# Minibinder variants against Mini-ribonuclease 3

The target was Mini-ribonuclease 3 from Eubacteriales.

Target sequence: MVKELLENMVNGGEVKTEKEVKMMAPLTLAYMGDAVFEAFIRNYLILTGNVSVKELHKNAIRYVKAKAQAEIIHELEKELTQEEWGVVKKGRNQKSASPPKNADLIDYKYATGFETLLGYLFYTGKTDRLMEIMKKSVDIINSN

Starting binder sequence: SSNAFNSLFRIYFAGKMLYLKQIDEKLDQGDDKGAEKVADDVKDFNKIMEPAFAAVRKADAEAAAQ

Co-folded model of the target and the binder:
């Protein structure tokens, strides 16, 4: 039920200062960013009406897979502030407990950086910027 | 973004996560029709939330103009 989730968001969901969020582990931020982005993409697919619900997960992969997220962040770099890019680099530079194969490692690291940025924007309450970034992400992937 | 807008966004996001979890559960149970009904609820939720976002945006714009 939505009530329990809302209570959890309110109790631990107050906007944090940038200083507080920078003290959080980058992989924790990436975990939230992953959830936020997937919810955004799945909602986008539902609303555009071209995808059956049964195929929702499969069609979301186009946008959420590591290679796609790496392409997104490479295209966005020039539009990010120095602060935002710094957050991306912190997530990118984290050691992986289960590194992917070969060329996928670079994509994985940049995807983690992208998700860290989204988590940062979420926790700091920079919601307009978060939505702007996610909308641009869809446009980037759609142009491929 | 204002505190009211951020709080409303988090409610909206939490709602989306719950609906998407329900869709996944229905599909896991083989209840494709139930999953489609939850997807319709997602669309209805968007319709309900849209006026709330518009109201907060209007209030924020009025405060900024003072």

All structures and binding effects described here were computed, not measured.

## 1. Ala14 to Tyr

The first mutant changed binder Ala14, which lay in helix 1 against target Leu5, to Tyr. Predicted binding was essentially unchanged, and the starting sequence remained the working design. The tyrosine rested on target Met9 instead, so it may have traded one hydrophobic contact for another of similar worth.

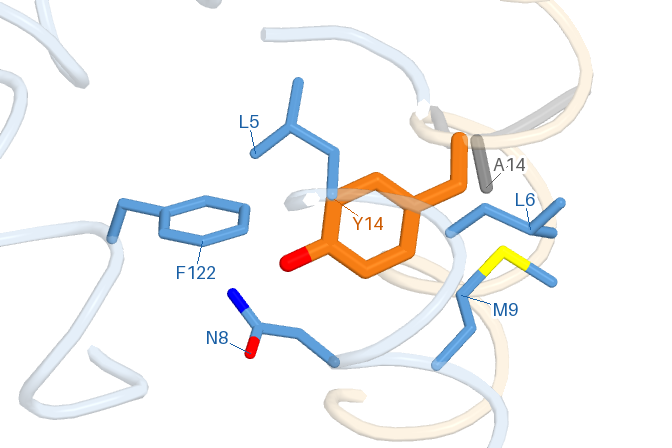
Ala14 to Tyr, with the old side chain in gray, the new one in orange, and target Leu5, Leu6, Asn8, Met9 and Phe122 in blue. Dashes in these pictures mark polar contacts in a single prediction; the text follows the consensus of the predictions, so the two can differ.

## 2. Arg57 to Tyr

Arg57, in binder helix 2, formed a salt bridge with target Asp128. Its mutation to Tyr was predicted to diminish binding greatly, and Arg was kept. The mutant could not be placed reliably on the target. Tyrosine has no positive charge to pair with the aspartate, which probably contributed to the loss.

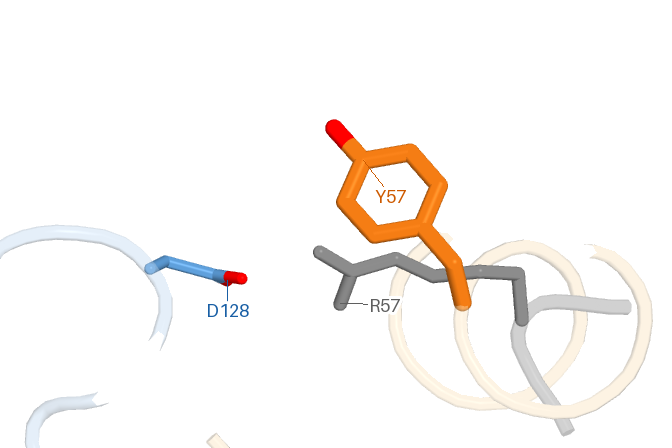
Arg57 to Tyr, shown with target Asp128.

## 3. Ala14 to Gln

Binder Ala14, the small residue touching target Leu5, was next changed to Gln. This mutant was a poorer predicted binder and was set aside. Its position on the target was uncertain. A polar amide may suit this hydrophobic patch badly; size alone was an unlikely cause, since Tyr had been tolerated.

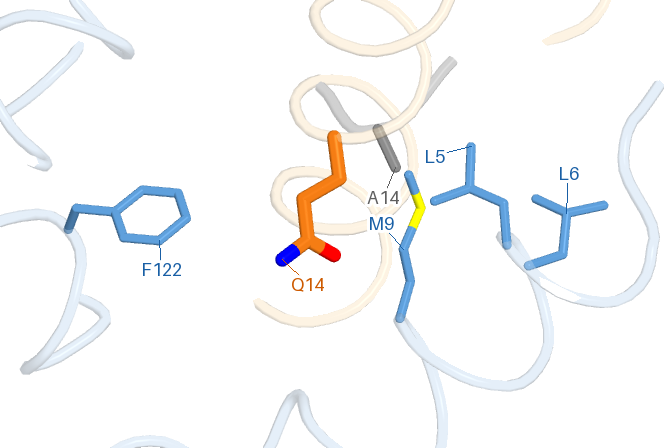
Ala14 to Gln, near target Leu5, Leu6, Met9 and Phe122.

## 4. Ala14 to Leu

Mutating binder Ala14 to Leu put a larger aliphatic group where the methyl had met target Leu5. The calculation disfavored it, so Ala stayed. No dependable arrangement emerged to explain why. Added hydrophobicity was evidently not enough, and a branched side chain perhaps fitted less easily than a flat ring.

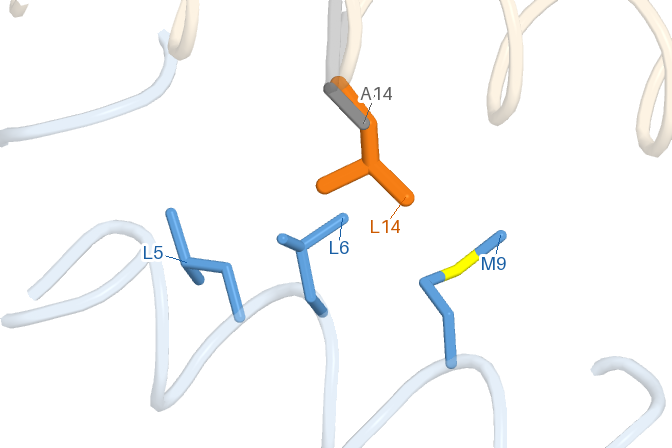
Ala14 to Leu, with target Leu5, Leu6 and Met9.

## 5. Arg10 to Glu

Binder Arg10, in helix 1, lay against target Met9, Gly13 and Phe122 and hydrogen-bonded to the backbone of the latter two. With Glu in its place, the design was predicted to bind more weakly, and the mutation was dropped. The new contacts were unresolved, but a carboxylate cannot donate hydrogen bonds to backbone carbonyls as arginine does, a likely cost.

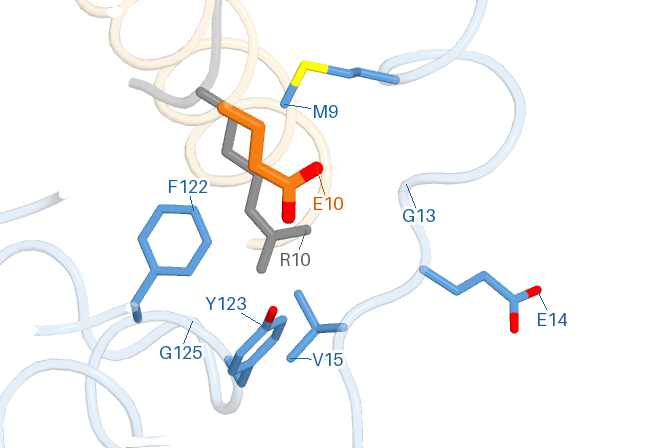
Arg10 to Glu, with target residues including Met9, Gly13, Glu14 and Phe122.

## 6. Arg10 to Trp

The same binder arginine, with its bonds to the backbone of target Gly13 and Phe122, was changed to Trp. The result was a far poorer predicted binder, and Arg remained. The model gave no trustworthy placement. A rigid, neutral indole probably could not reproduce the reach and hydrogen bonding of arginine.

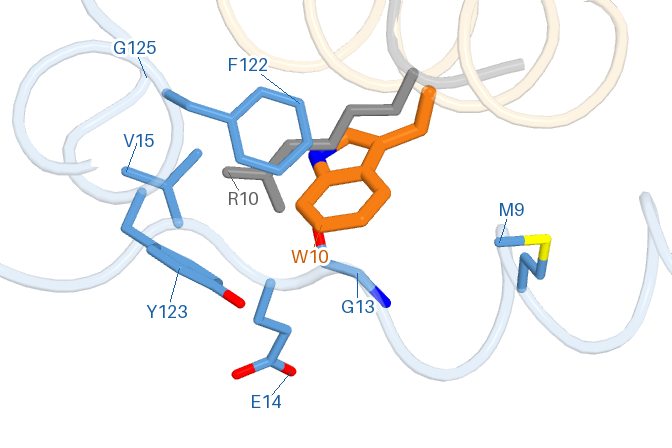
Arg10 to Trp, beside target Met9, Gly13, Phe122 and their neighbors.

## 7. Ala61 to Glu

Binder Ala61, late in helix 2, had no steady contact with the target. Changing it to Glu was predicted to impair binding, and the working design stayed as it was. The mutant's binding geometry was uncertain, and the contacts offered no explanation for the loss.

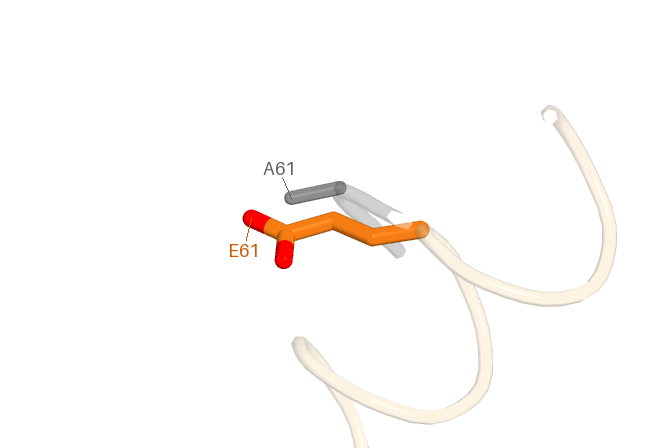
Ala61 to Glu, with no target residue near enough to be drawn.

## 8. Phe13 to Leu

Phe13, in binder helix 1, sat among target Ala35, Val36, Ala39 and Phe122. Its mutation to Leu was predicted to boost binding and entered the working design. Leucine kept the contacts with target Val36 and Phe122, while binder Met17 gained one with target Ala35. The smaller hydrophobic side chain may have let this stretch of helix settle more comfortably.

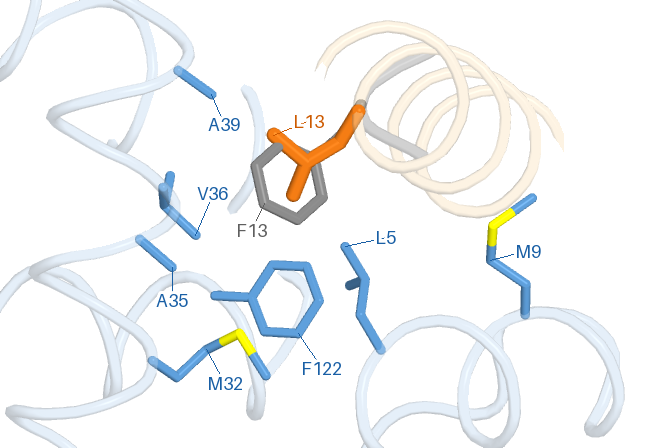
Phe13 to Leu, among target residues including Ala35, Val36, Ala39 and Phe122.

## 9. Ser1 to Arg

In the design now carrying Leu13, the binder's N-terminal Ser1 was mutated to Arg. The serine had hydrogen-bonded to the backbone of target Thr127 and Asp128 and to the Asp128 side chain. This mutant was strongly disfavored by the calculation and was discarded. It had no well-defined bound position. Although arginine can pair with aspartate, these close-range bonds probably depended on a compact residue.

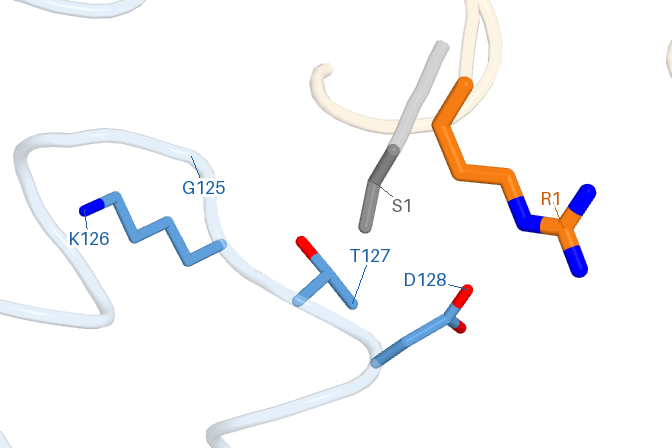
Ser1 to Arg, with target Gly125, Lys126, Thr127 and Asp128.

## 10. Met17 to Val

Binder Met17, in helix 1, reached target Ala35 and Ala39 in the working design. Shortening it to Val was predicted to impair binding severely, so Met was retained. The complex could not be modelled with confidence. Valine likely lacked the length and flexibility to cover the surface formed by the two alanines.

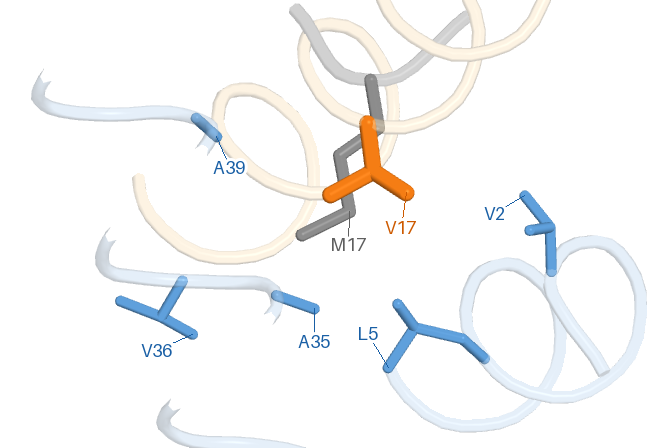
Met17 to Val, near target Val2, Leu5, Ala35, Val36 and Ala39.

## 11. Leu18 to Trp

Next along the binder helix, Leu18 touched target Leu6 and was changed to Trp. The mutant was predicted to bind much more weakly and was not carried forward. No reliable contacts could be assigned, but the indole may have been too bulky to lie against the target's N-terminal helix.

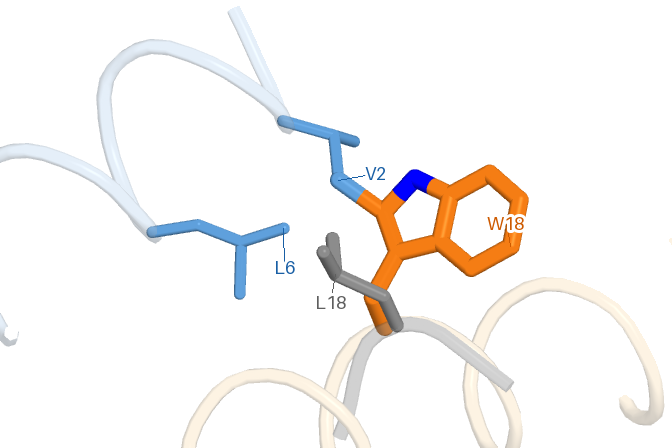
Leu18 to Trp, with target Val2 and Leu6.

## 12. Glu36 to Val

Glu36, in binder helix 2, rested against target Val53. Replacing it with Val gave a much poorer predicted binder, and Glu stayed. How the mutant would sit was unclear. Despite the hydrophobic partner, valine may have been too short to preserve the contact, and it is also less favorable in a helix.

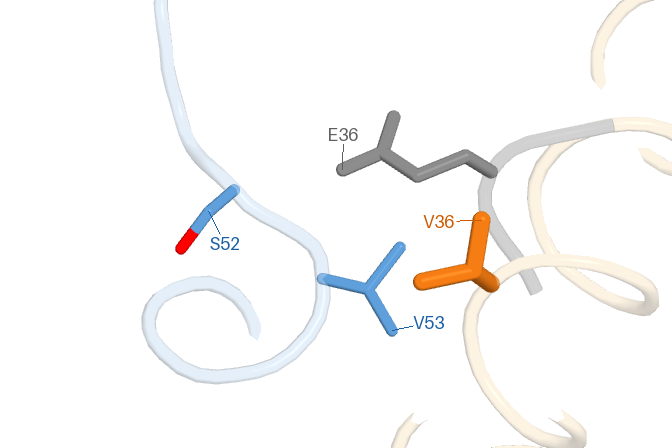
Binder Glu36 to Val, beside target Ser52 and Val53.

## 13. Ala35 to Trp

The binder's own Ala35, in helix 2, only grazed target Val53. Mutation to Trp was predicted to diminish binding sharply and was rejected. The prediction did not settle on a bound arrangement. One plausible reading was that the space beside target Val53 and Lys54 could not hold so large a ring.

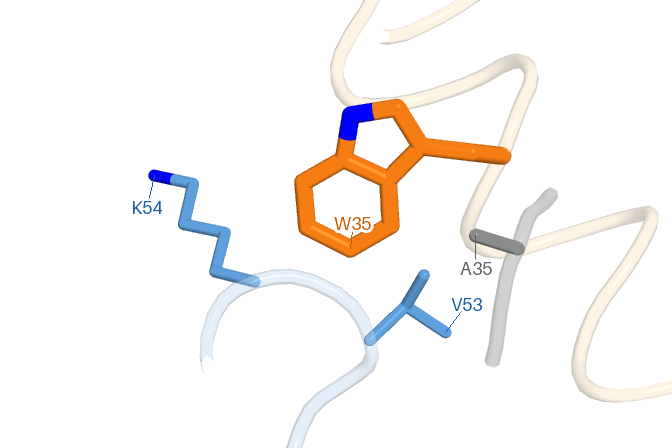
Binder Ala35 to Trp, with target Val53 and Lys54.

## 14. Arg10 to His

In the working design, binder Arg10 hydrogen-bonded to the backbone of target Gly13, Glu14 and Phe122, and also lay against Gly13 and Phe122. Its mutation to His was heavily disfavored by the calculation, leaving Arg in place. As with Glu and Trp, the placement was unreliable. All three results suggested a need for a long, positively charged hydrogen-bond donor.

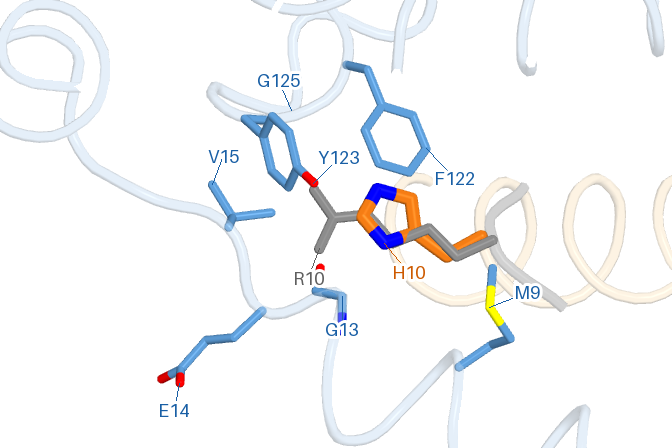
Arg10 to His, with target residues including Gly13, Glu14 and Phe122.

## 15. Ile11 to Phe

Binder Ile11, in helix 1, made no lasting contact with the target and was mutated to Phe. This mutant was predicted to bind more tightly and became the working design, carrying both Phe11 and Leu13. The ring lay against target Met9. Aromatic rings pair well with methionine, so the gain probably came from extending the hydrophobic interface.

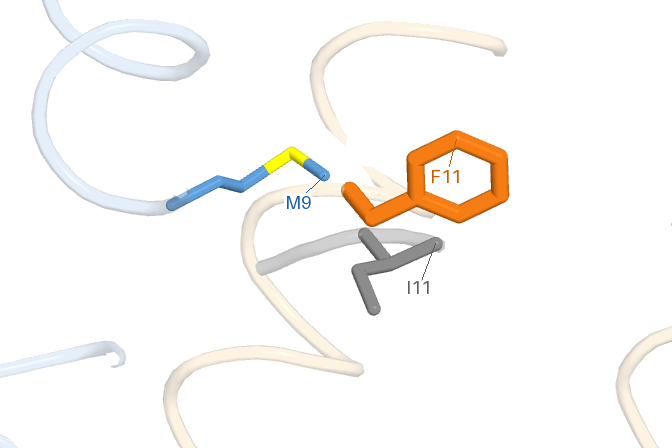
Ile11 to Phe, shown with target Met9.

## 16. Ala39 to His

Binder Ala39, in helix 2, sat against target Val53. Changing it to His was predicted to impair binding greatly, and Ala was kept. The mutant yielded no credible bound structure. A larger, more polar side chain may have crowded a close hydrophobic contact suited to a methyl group.

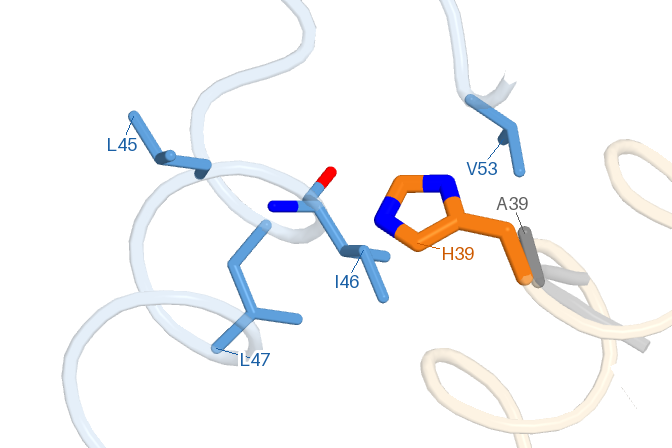
Binder Ala39 to His, with the mutant laid onto the earlier design's pose beside target Leu45, Ile46, Leu47 and Val53.

## 17. Lys16 to Ile

Lys16, in binder helix 1, leaned on target Asn43. Its mutation to Ile was predicted to improve binding and joined Phe11 and Leu13 in the working design. Isoleucine held the contact with target Asn43 and added one with target Ala39. A compact, uncharged residue may have fitted better here than lysine, whose charge is costly to shield from water.

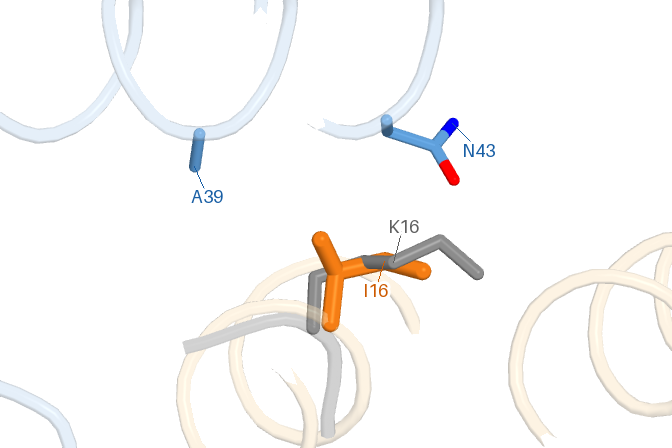
Lys16 to Ile, with target Ala39 and Asn43.

## 18. Asn3 to Pro

Binder Asn3, at the start of helix 1, brushed target Gly12 and Gly13. Mutation to Pro left predicted binding about the same and was not adopted. Proline lightly touched target Gly12, while binder Ser1 gained a backbone-to-backbone hydrogen bond with target Gly125 and binder Ala14 met target Leu6. These contacts brought no clear benefit. Proline was probably tolerated because a helix's first turn does not need its backbone NH.

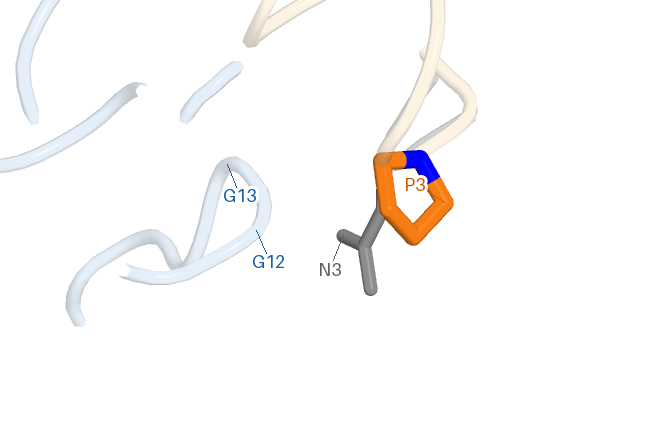
Asn3 to Pro, near target Gly12 and Gly13.

## 19. Ile16 to Thr

Binder Ile16, which touched target Ala39 and Asn43, was changed to Thr. The calculation showed no clear preference, so the working design kept Ile. Threonine contacted only target Asn43, suggesting that the contact with target Ala39 was dispensable. What Ile and Thr shared, a short, beta-branched side chain without charge, seemed the likelier advantage over Lys.

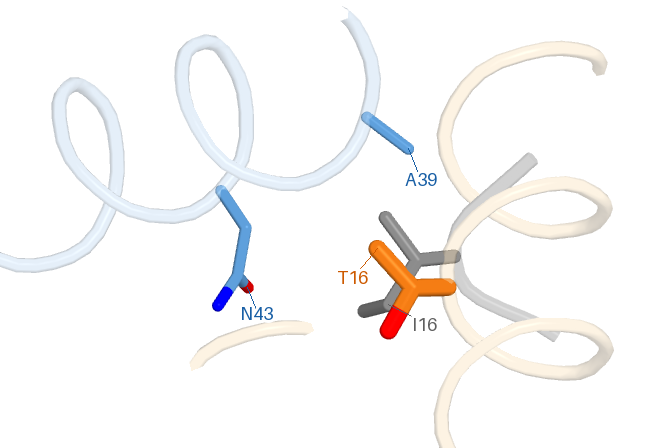
Ile16 to Thr, with target Ala39 and Asn43.

## The final design and what the target wants

The best design combined Phe13 to Leu, Ile11 to Phe and Lys16 to Ile. It was a far better predicted binder than the starting sequence, and its interface was modelled with confidence.

Final binder sequence: SSNAFNSLFRFYLAGIMLYLKQIDEKLDQGDDKGAEKVADDVKDFNKIMEPAFAAVRKADAEAAAQ

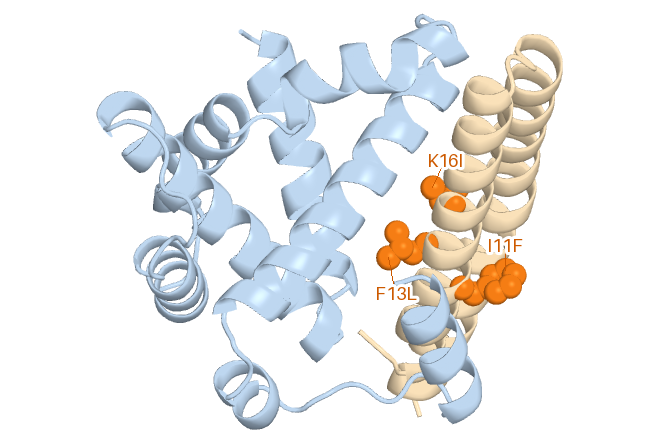
The whole final complex, with the target in pale blue, the binder in pale orange and the side chains that differ from the start as orange spheres.

The predictions favored a largely hydrophobic face on binder helix 1. They preferred an aromatic ring at position 11 against target Met9, Leu over Phe at 13 against target Leu5, Val36 and Phe122, and a compact neutral residue at 16 beside target Asn43. Long, flexible Met suited position 17, spanning the target's N-terminus and its Ala35 and Ala39, while Leu suited 18. Position 14 accepted Ala or Tyr.

The favored polar anchors were binder Ser1 and Arg57, both engaging target Asp128, and binder Arg10, which in the final model hydrogen-bonded to target Asn8 and the backbone of target Phe122. Around target Val53, the calculation preferred Glu at binder position 36 and small residues at 35 and 39.

Other contacts persisted but were never tested by mutation. Binder Phe5 and Phe9 covered target Thr127 and Met131, and binder Leu20, Ile23, Leu27 and Val42 lined the surface from target Ala39 to Lys54. Binder Asn6 hydrogen-bonded to target Gly125 and Thr127, and binder Tyr12 and Asn46 to target Asn43. Binder Asp24 and Asp32 formed salt bridges with target Arg42 and Lys54, respectively.

On the binder, the predictions argued against replacing the polar anchors, placing bulky rings at 18, 35 or 39, shortening 17 or 36 to Val, and introducing Gln or Leu at 14 or Glu at 61.